# Fitting a helical minibinder to a bacterial deoxyribonuclease

A tryptophan sits in a loop of this bacterial deoxyribonuclease, with a tyrosine and an arginine following it in the chain. The site addressed here takes in that loop, several helices and the enzyme's N-terminus.

Target sequence: MTRINLVNPRELSDQHLVAEYREIFMVGSALQRSIKSKNWERTKEQLPKEFTLNIGHVKFFYNKGKYLHERYLDLINEMKSRGMRPDPERQFKKEQWPSDFYNDWEPNAKDIELIRKRIKEKINQKPTWYRWTKNQDGDSSGKTSESGLLL

Starting binder, 71 residues: MSGYSPLELEWLASIFAENLIESVERGEMTLEEARRYLRMAARENWGEKHAEVRRRFLRRVEEELERRLGR

Modelled complex:
Amino acid sequence: MTRINLVNPRELSDQHLVAEYREIFMVGSALQRSIKSKNWERTKEQLPKEFTLNIGHVKFFYNKGKYLHERYLDLINEMKSRGMRPDPERQFKKEQWPSDFYNDWEPNAKDIELIRKRIKEKINQKPTWYRWTKNQDGDSSGKTSESGLLL
Amino acid sequence: MSGYSPLELEWLASIFAENLIESVERGEMTLEEARRYLRMAARENWGEKHAEVRRRFLRRVEEELERRLGR
């Protein structure tokens, strides 16, 4: 299931960063399939109004195409800063987004808290598996960098 | 080359499987719906240029779904 993690990409483990980079395009693809379905008018009227982790997560973003476009650029910038090589030919497909669905959005504090809590739960389930390439000289334990920046 | 080491493929498959399993366990989708979503996701991320990577990703996630959820 696609998950948009909201937080500054710097806070993400290598695994979560790369996974979101790969999965974020699924929202636009799901939107296109929904537009072509016979249920589109009902789906359009019933878009979730609040951010959630699970049910409604993808549909919530159906009308936030500009947010997702900018999110994608932030993800690839962070990947590059870690020495990763995101595919330069992989570009956000703005054409999948009707103009009235290509909107910005700002996460509120509750949305951010929900995501940070969930990420912490996932990391705690496999505390030695997650890696943090930008952390102090290859420390992959999830510790903050020497600058004491956000997690 | 494809740009994917076996380790990086394992990362992607693990995270994707965890999210699918969570959705099935919460009752948000059936296992059959999760498998259909998986196949769609693989096609969207890896086109024909990366068919071998796509097949390995699919196999790895499907194995994890069967291991964790059973049929």

Every structure and binding outcome below is a computer prediction, and none has been measured. Each trial adds mutations to the current lead, meaning the best design so far, and is compared with it. Mutations are always in the binder, and the starting design is the first lead.

## The binder's two interface helices

What happens with F16L and E18G in the first helix and A41P in the second?

The variant is predicted to bind far worse, and it cannot be placed reliably on the target. In the current lead, F16 rests against target E23, E18 forms a salt bridge with target K126, and A41 touches target M26. Glycine and proline both tend to destabilize helices, so the damage may extend to the binder's fold.

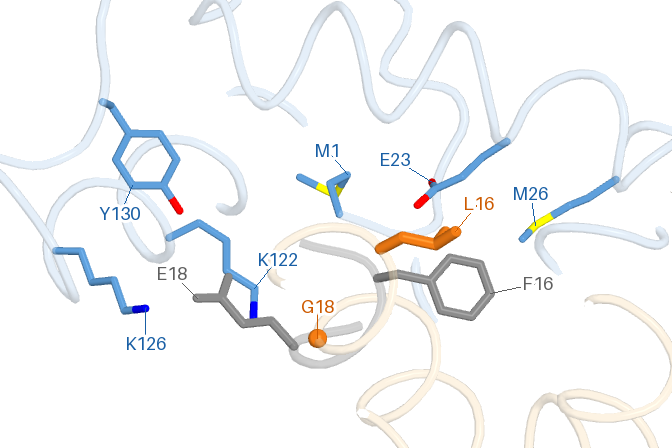
F16L and E18G near target E23, K122 and K126, with old side chains in gray, new ones in orange and target residues in blue. The close-ups each come from a single predicted structure, whose polar contacts are dashed; some don't hold up in repeat predictions, and the text doesn't count them.

How do W11K, S23V and M40S fare together?

Predicted binding is far worse, with no dependable bound arrangement. Before mutation, W11 lies against target D14, Q15 and R131, M40 meets target M26 and R33, and S23 only grazes target M1. Replacing two sizeable hydrophobic side chains with polar ones probably strips packing from both helices.

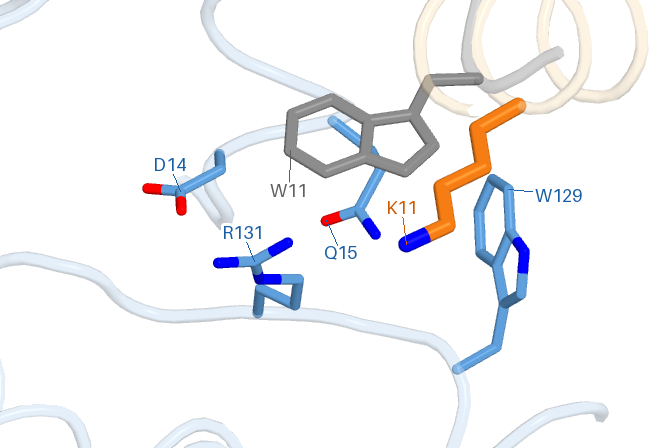
W11K, laid onto the earlier pose, with target D14, Q15, W129 and R131.

What about I15V, E22R and K49D?

This design is also predicted to bind far worse, and its position is uncertain. In the current lead, I15 nestles among target Q15, H16, A19, W129 and Y130, while E22 pairs with target R3, R118 and K122. Binder loop residue K49 has no lasting contact. Putting an arginine among those positive charges is a plausible cause.

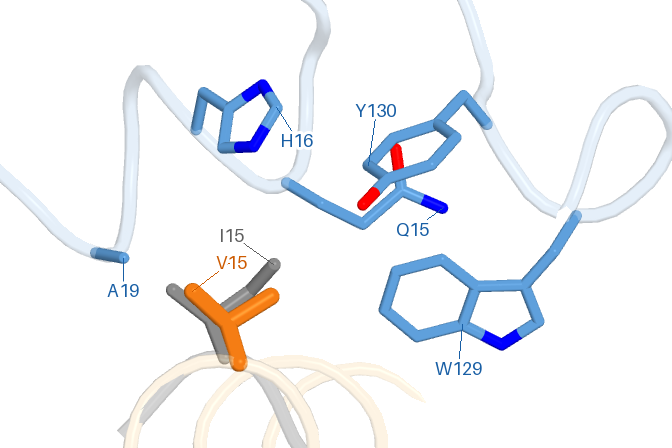
I15V, overlaid on the earlier pose, among target Q15, H16, A19, W129 and Y130.

Where do L7W, F16Y, M40F and N45D take the design?

They leave it predicted to bind far worse. Originally, L7 brushes target R131, F16 meets target E23, M40 meets target M26 and R33, and N45 touches target R22 and hydrogen-bonds to target R90. The larger side chains might crowd the interface, but there is no trustworthy complex in which to check.

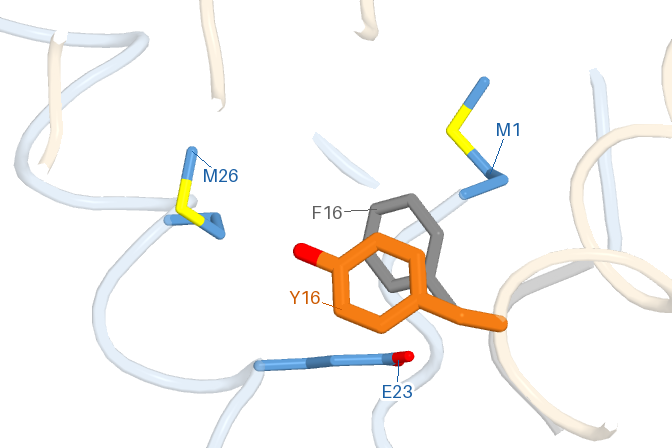
F16Y, placed on the earlier pose, beside target M1, E23 and M26.

What comes of L12A, N19M and E28I?

Modelled binding is again far worse, and no clear placement emerges. L12 normally contacts target A19 and R22, N19 hydrogen-bonds to the backbone of target M1, and loop residue E28 leans on target N54 and I55. Alanine offers less surface, and methionine cannot replace that hydrogen bond. Either could matter, and the starting design remains the current lead.

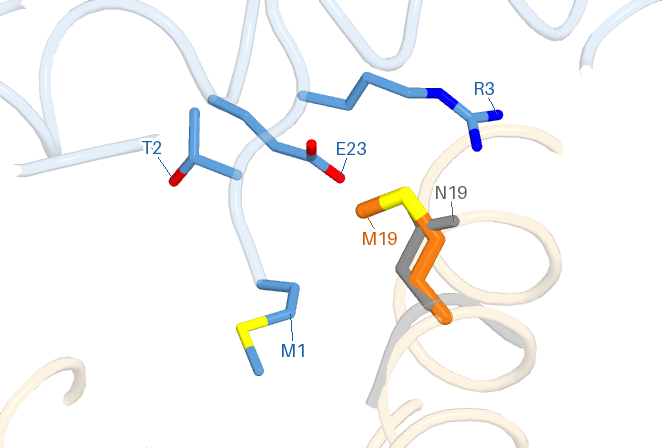
N19M beside target M1, T2, R3 and E23.

## Around the target helix bearing R22 and M26

What do Y4F, in the opening loop, and W46F, in the second helix, do?

The pair is predicted to bind better, and both mutations are carried forward. F4 still lies against target R22 but lacks tyrosine's hydrogen bond to it, while F46 gives up a faint contact with the same arginine. Elsewhere, binder E22 gains a hydrogen bond to target N54 and binder E44 a salt bridge with target R33, although some second-helix packing disappears. The contacts at the mutated positions do not explain the gain.

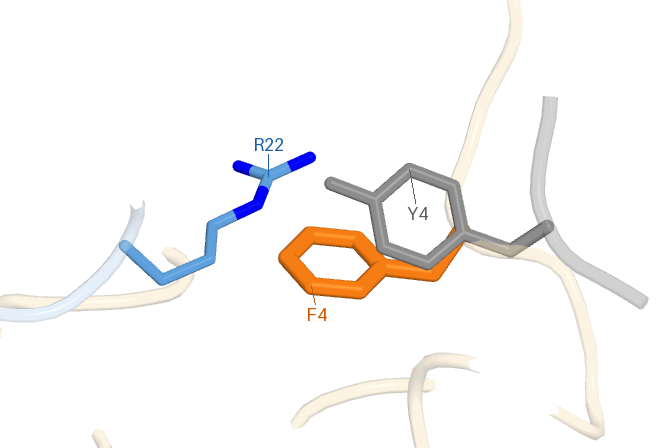
Y4F next to target R22.

How does the design respond to F4L, L12I and M40W?

It is predicted to bind far better and becomes the current lead. W40 keeps methionine's contacts with target M26 and R33 and extends over target S29 and A30. I12 stays on target R22, trading target A19 and E23 for V18, while L4 only skims that arginine. Binder N45 and F46 also gain contacts with target R22, though binder E44 loses its salt bridge. The broad indole ring covering more of the target helix is an appealing explanation, but its effect is not isolated.

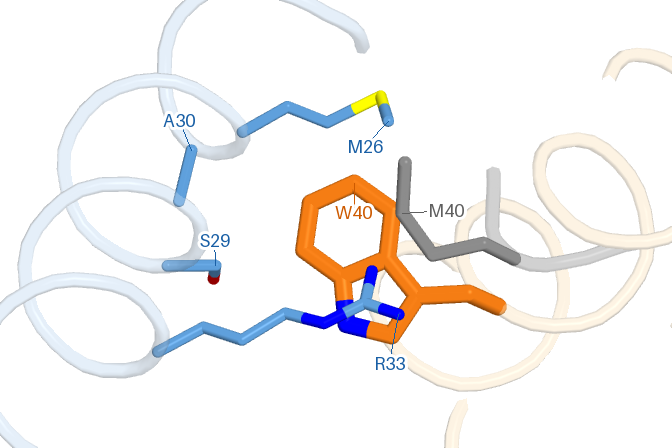
M40W against target M26, S29, A30 and R33.

## The target's basic patch and N-terminus

What follows from L7V, E18D and E28V?

The prediction is for far worse binding, in a different pose. V7 loses a light touch on target R131. Position 18 leaves target K122 for a salt bridge with target R33, and position 28 moves from target N54 and I55 to E146 and S147. These new partners reflect a relocated binder, so they say little about fit at the original site.

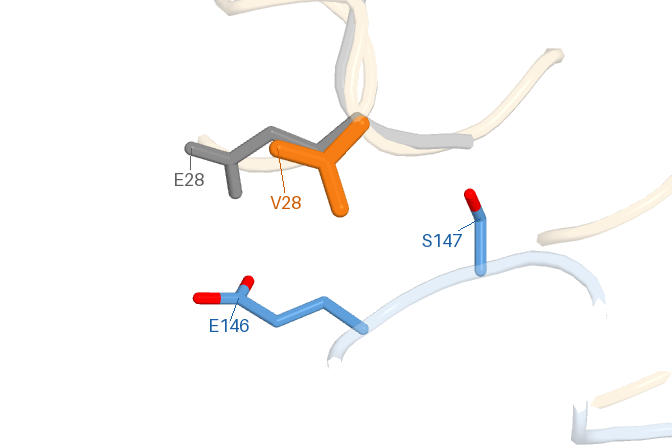
E28V near target E146 and S147, with the old binder laid onto the new pose.

What if E22W, S23W, R26H and E44V are combined?

The combination is expected to bind far worse. W22 lies against target R118 but forfeits the salt bridges to target R118 and K122. W23 reaches target M1, N54 and I55, H26 loses hold of target N54, and V44 touches target M26 and S29 without glutamate's hydrogen bond. The added packing apparently fails to repay the lost polar interactions.

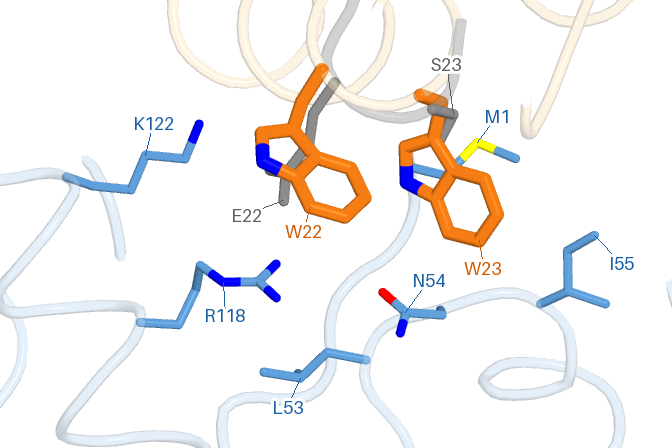
E22W and S23W with target M1, N54, I55, R118 and K122.

What is the effect of adding one hydroxyl and removing another, through F16Y and Y37F?

Predicted binding gets worse. Y16 keeps its contact with target E23 and adds target M1, while F37 stays on M1 but leaves target M26. Binder A41 also parts from M26, and binder E18 from target K122. Thinner coverage of M26 may contribute, although the two mutations cannot be separated.

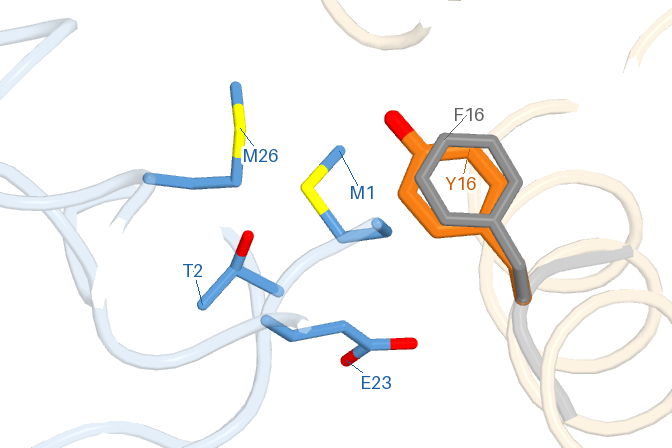
F16Y among target M1, T2, E23 and M26.

How do I15L, E18K, E22P and Y37M turn out?

Together they are predicted to bind far worse, with no credible docked structure. In the current lead, I15 fits between target H16, A19, W129 and their neighbors, E18 and E22 face target K122, and Y37 contacts target M1 and M26. Lysine brings positive charge toward a basic patch, while proline removes the E22 salt bridges and probably distorts the helix.

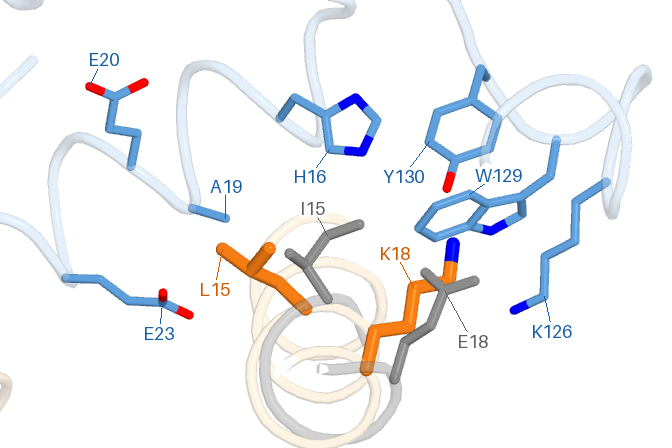
I15L and E18K, superimposed on the earlier pose, near target H16, A19, K126, W129 and Y130.

## The target's W129 loop and its surroundings

What do S14D, E18I and E22W bring to the first helix?

They make modelled binding far worse. D14 stays against target W129 and adds a salt bridge with target K126, but I18 makes only glancing contact around target K122. W22 rests on target R118 and E121, replacing the salt bridges to target R118 and K122. As in the earlier E22W trial, losing that acid is a likely cost.

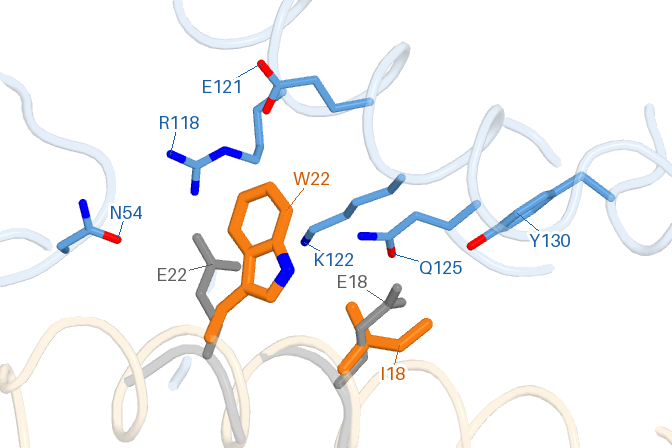
E22W and E18I facing target R118, E121, K122, Q125 and Y130.

What results from I15V, S23D and N45Q?

Predicted binding is about the same, so the current lead stays. V15 retains target Q15, H16 and A19 but no longer reaches target W129 and Y130. D23 gains a hydrogen bond to target N54, and Q45 preserves asparagine's contacts with target R22 and M26. Gains and losses may cancel. Valine is tolerable in this company, which hints that E22R was the greater problem in the earlier I15V trial.

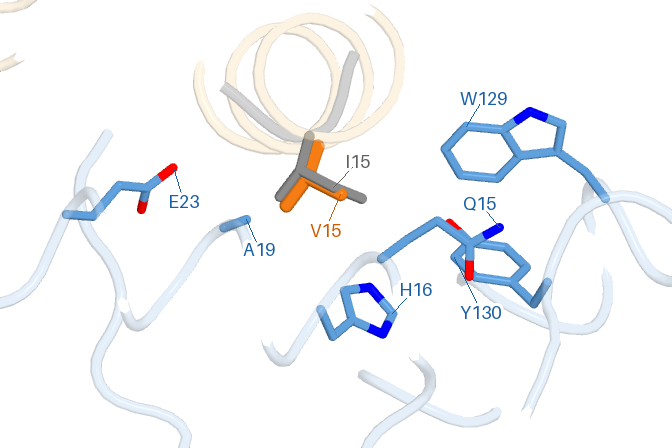
I15V with target Q15, H16, A19, W129 and Y130.

And when S23D and N45Q come with L7E and S14V?

This variant is predicted to bind better, and all four mutations enter the current lead. E7 turns a marginal contact with target R131 into a salt bridge, and V14 stays on target W129. D23 now pairs with target R3 and hydrogen-bonds to the backbone of target M1. Q45 keeps a backbone hydrogen bond to target R22 but leaves target M26. Matching acids to arginines plausibly helps, though no single mutation can take the credit.

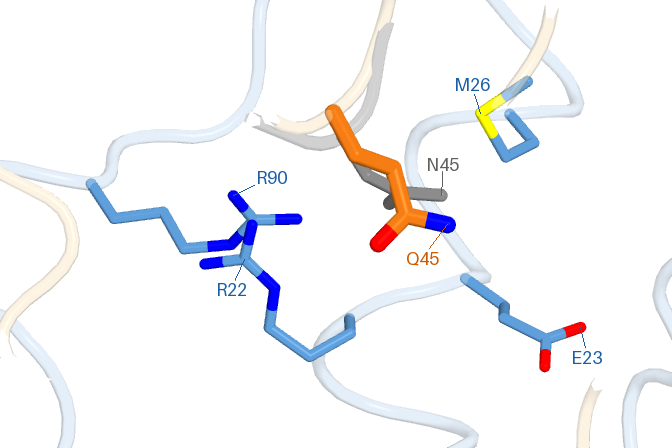
N45Q near target R22, E23, M26 and R90.

How does the binder take V14Y, E18Q, E22W and A41W?

It is predicted to bind worse. Y14 adds target K126 to its contact with target W129, and Q18 remains peripheral. W41 keeps target M26, reaches target E23 and hydrogen-bonds to target T2. However, W22 merely leans on target R118, where glutamate paired with target R3, R118 and K122. Extra aromatic surface again seems a poor exchange for those salt bridges.

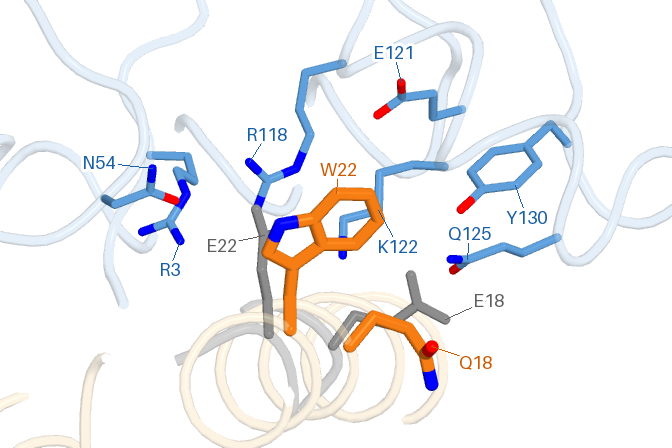
E22W and E18Q beside target R3, R118, K122 and Q125.

What changes with W11N, N19D and W40K?

Computed binding is far worse, and the binder shifts. W11 spans target D14, Q15, V18, W129 and R131, whereas N11 reaches only Q15. K40 loses most of tryptophan's footprint and sits near the like charge of target R33. D19 turns a hydrogen bond with target R118 into a salt bridge but approaches the acidic target E23. Lost packing and charge repulsion probably both contribute.

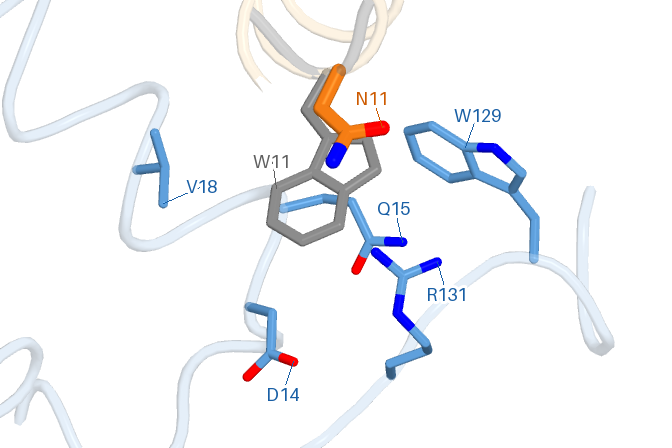
W11N with target D14, Q15, V18, W129 and R131.

What does pairing I15S with Y37M do?

The design is predicted to bind far worse, leaving the current lead in place. S15 only brushes target H16, A19 and E23, and isoleucine's contacts with target Q15, W129 and Y130 vanish. M37 touches target M1 just as tyrosine does. The contacts point toward position 15, where a small polar side chain probably leaves a largely nonpolar hollow unfilled.

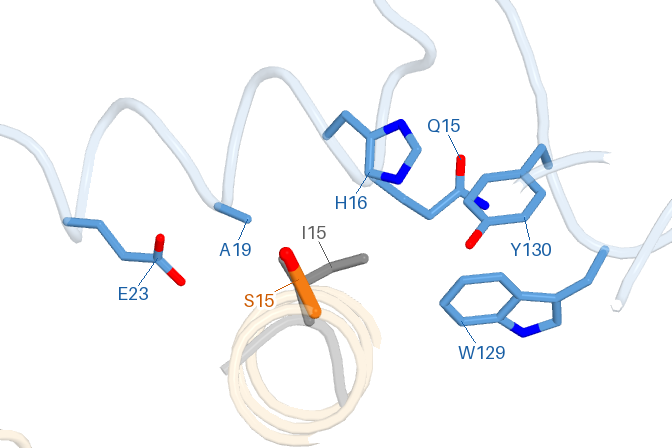
I15S among target Q15, H16, A19, E23, W129 and Y130.

## The interface as a whole

The best design overall carries Y4L, L7E, L12I, S14V, S23D, M40W, N45Q and W46F. It is predicted to bind far better than the starting design, and its interface is modelled with confidence.

Its sequence: MSGLSPEELEWIAVIFAENLIEDVERGEMTLEEARRYLRWAAREQFGEKHAEVRRRFLRRVEEELERRLGR

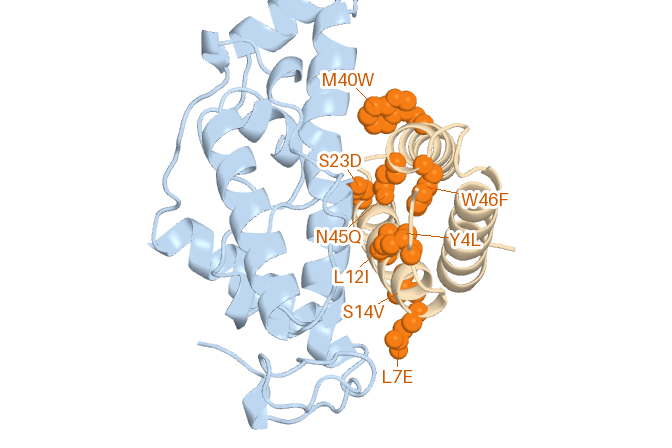
The final complex, with the target in pale blue, the binder in pale orange and side chains that differ from the start as orange spheres.

What does this target want from a binder?

The predictions favor two hydrophobic anchors. On the binder's first helix, a large aromatic at 11 and a branched aliphatic at 15 fit between the target's D14 to A19 stretch and its W129 loop, supported by binder I12, V14 and F16. On the second helix, tryptophan at 40 covers target M26, S29, A30 and R33, with a small alanine beside it at 41.

They also favor acids opposite the target's basic residues: binder E22 facing target R3, R118 and K122, binder D23 facing target R3, and binder E7 facing target R131. Every variant that replaces E22 is predicted to bind worse, although each carries other mutations too, so individual roles remain inferences.

The predictions argue against small or polar replacements for the anchors, positive charges facing target arginines and lysines, and proline or glycine within the helices. They also discourage giving up the salt bridges at binder position 22 for extra bulk.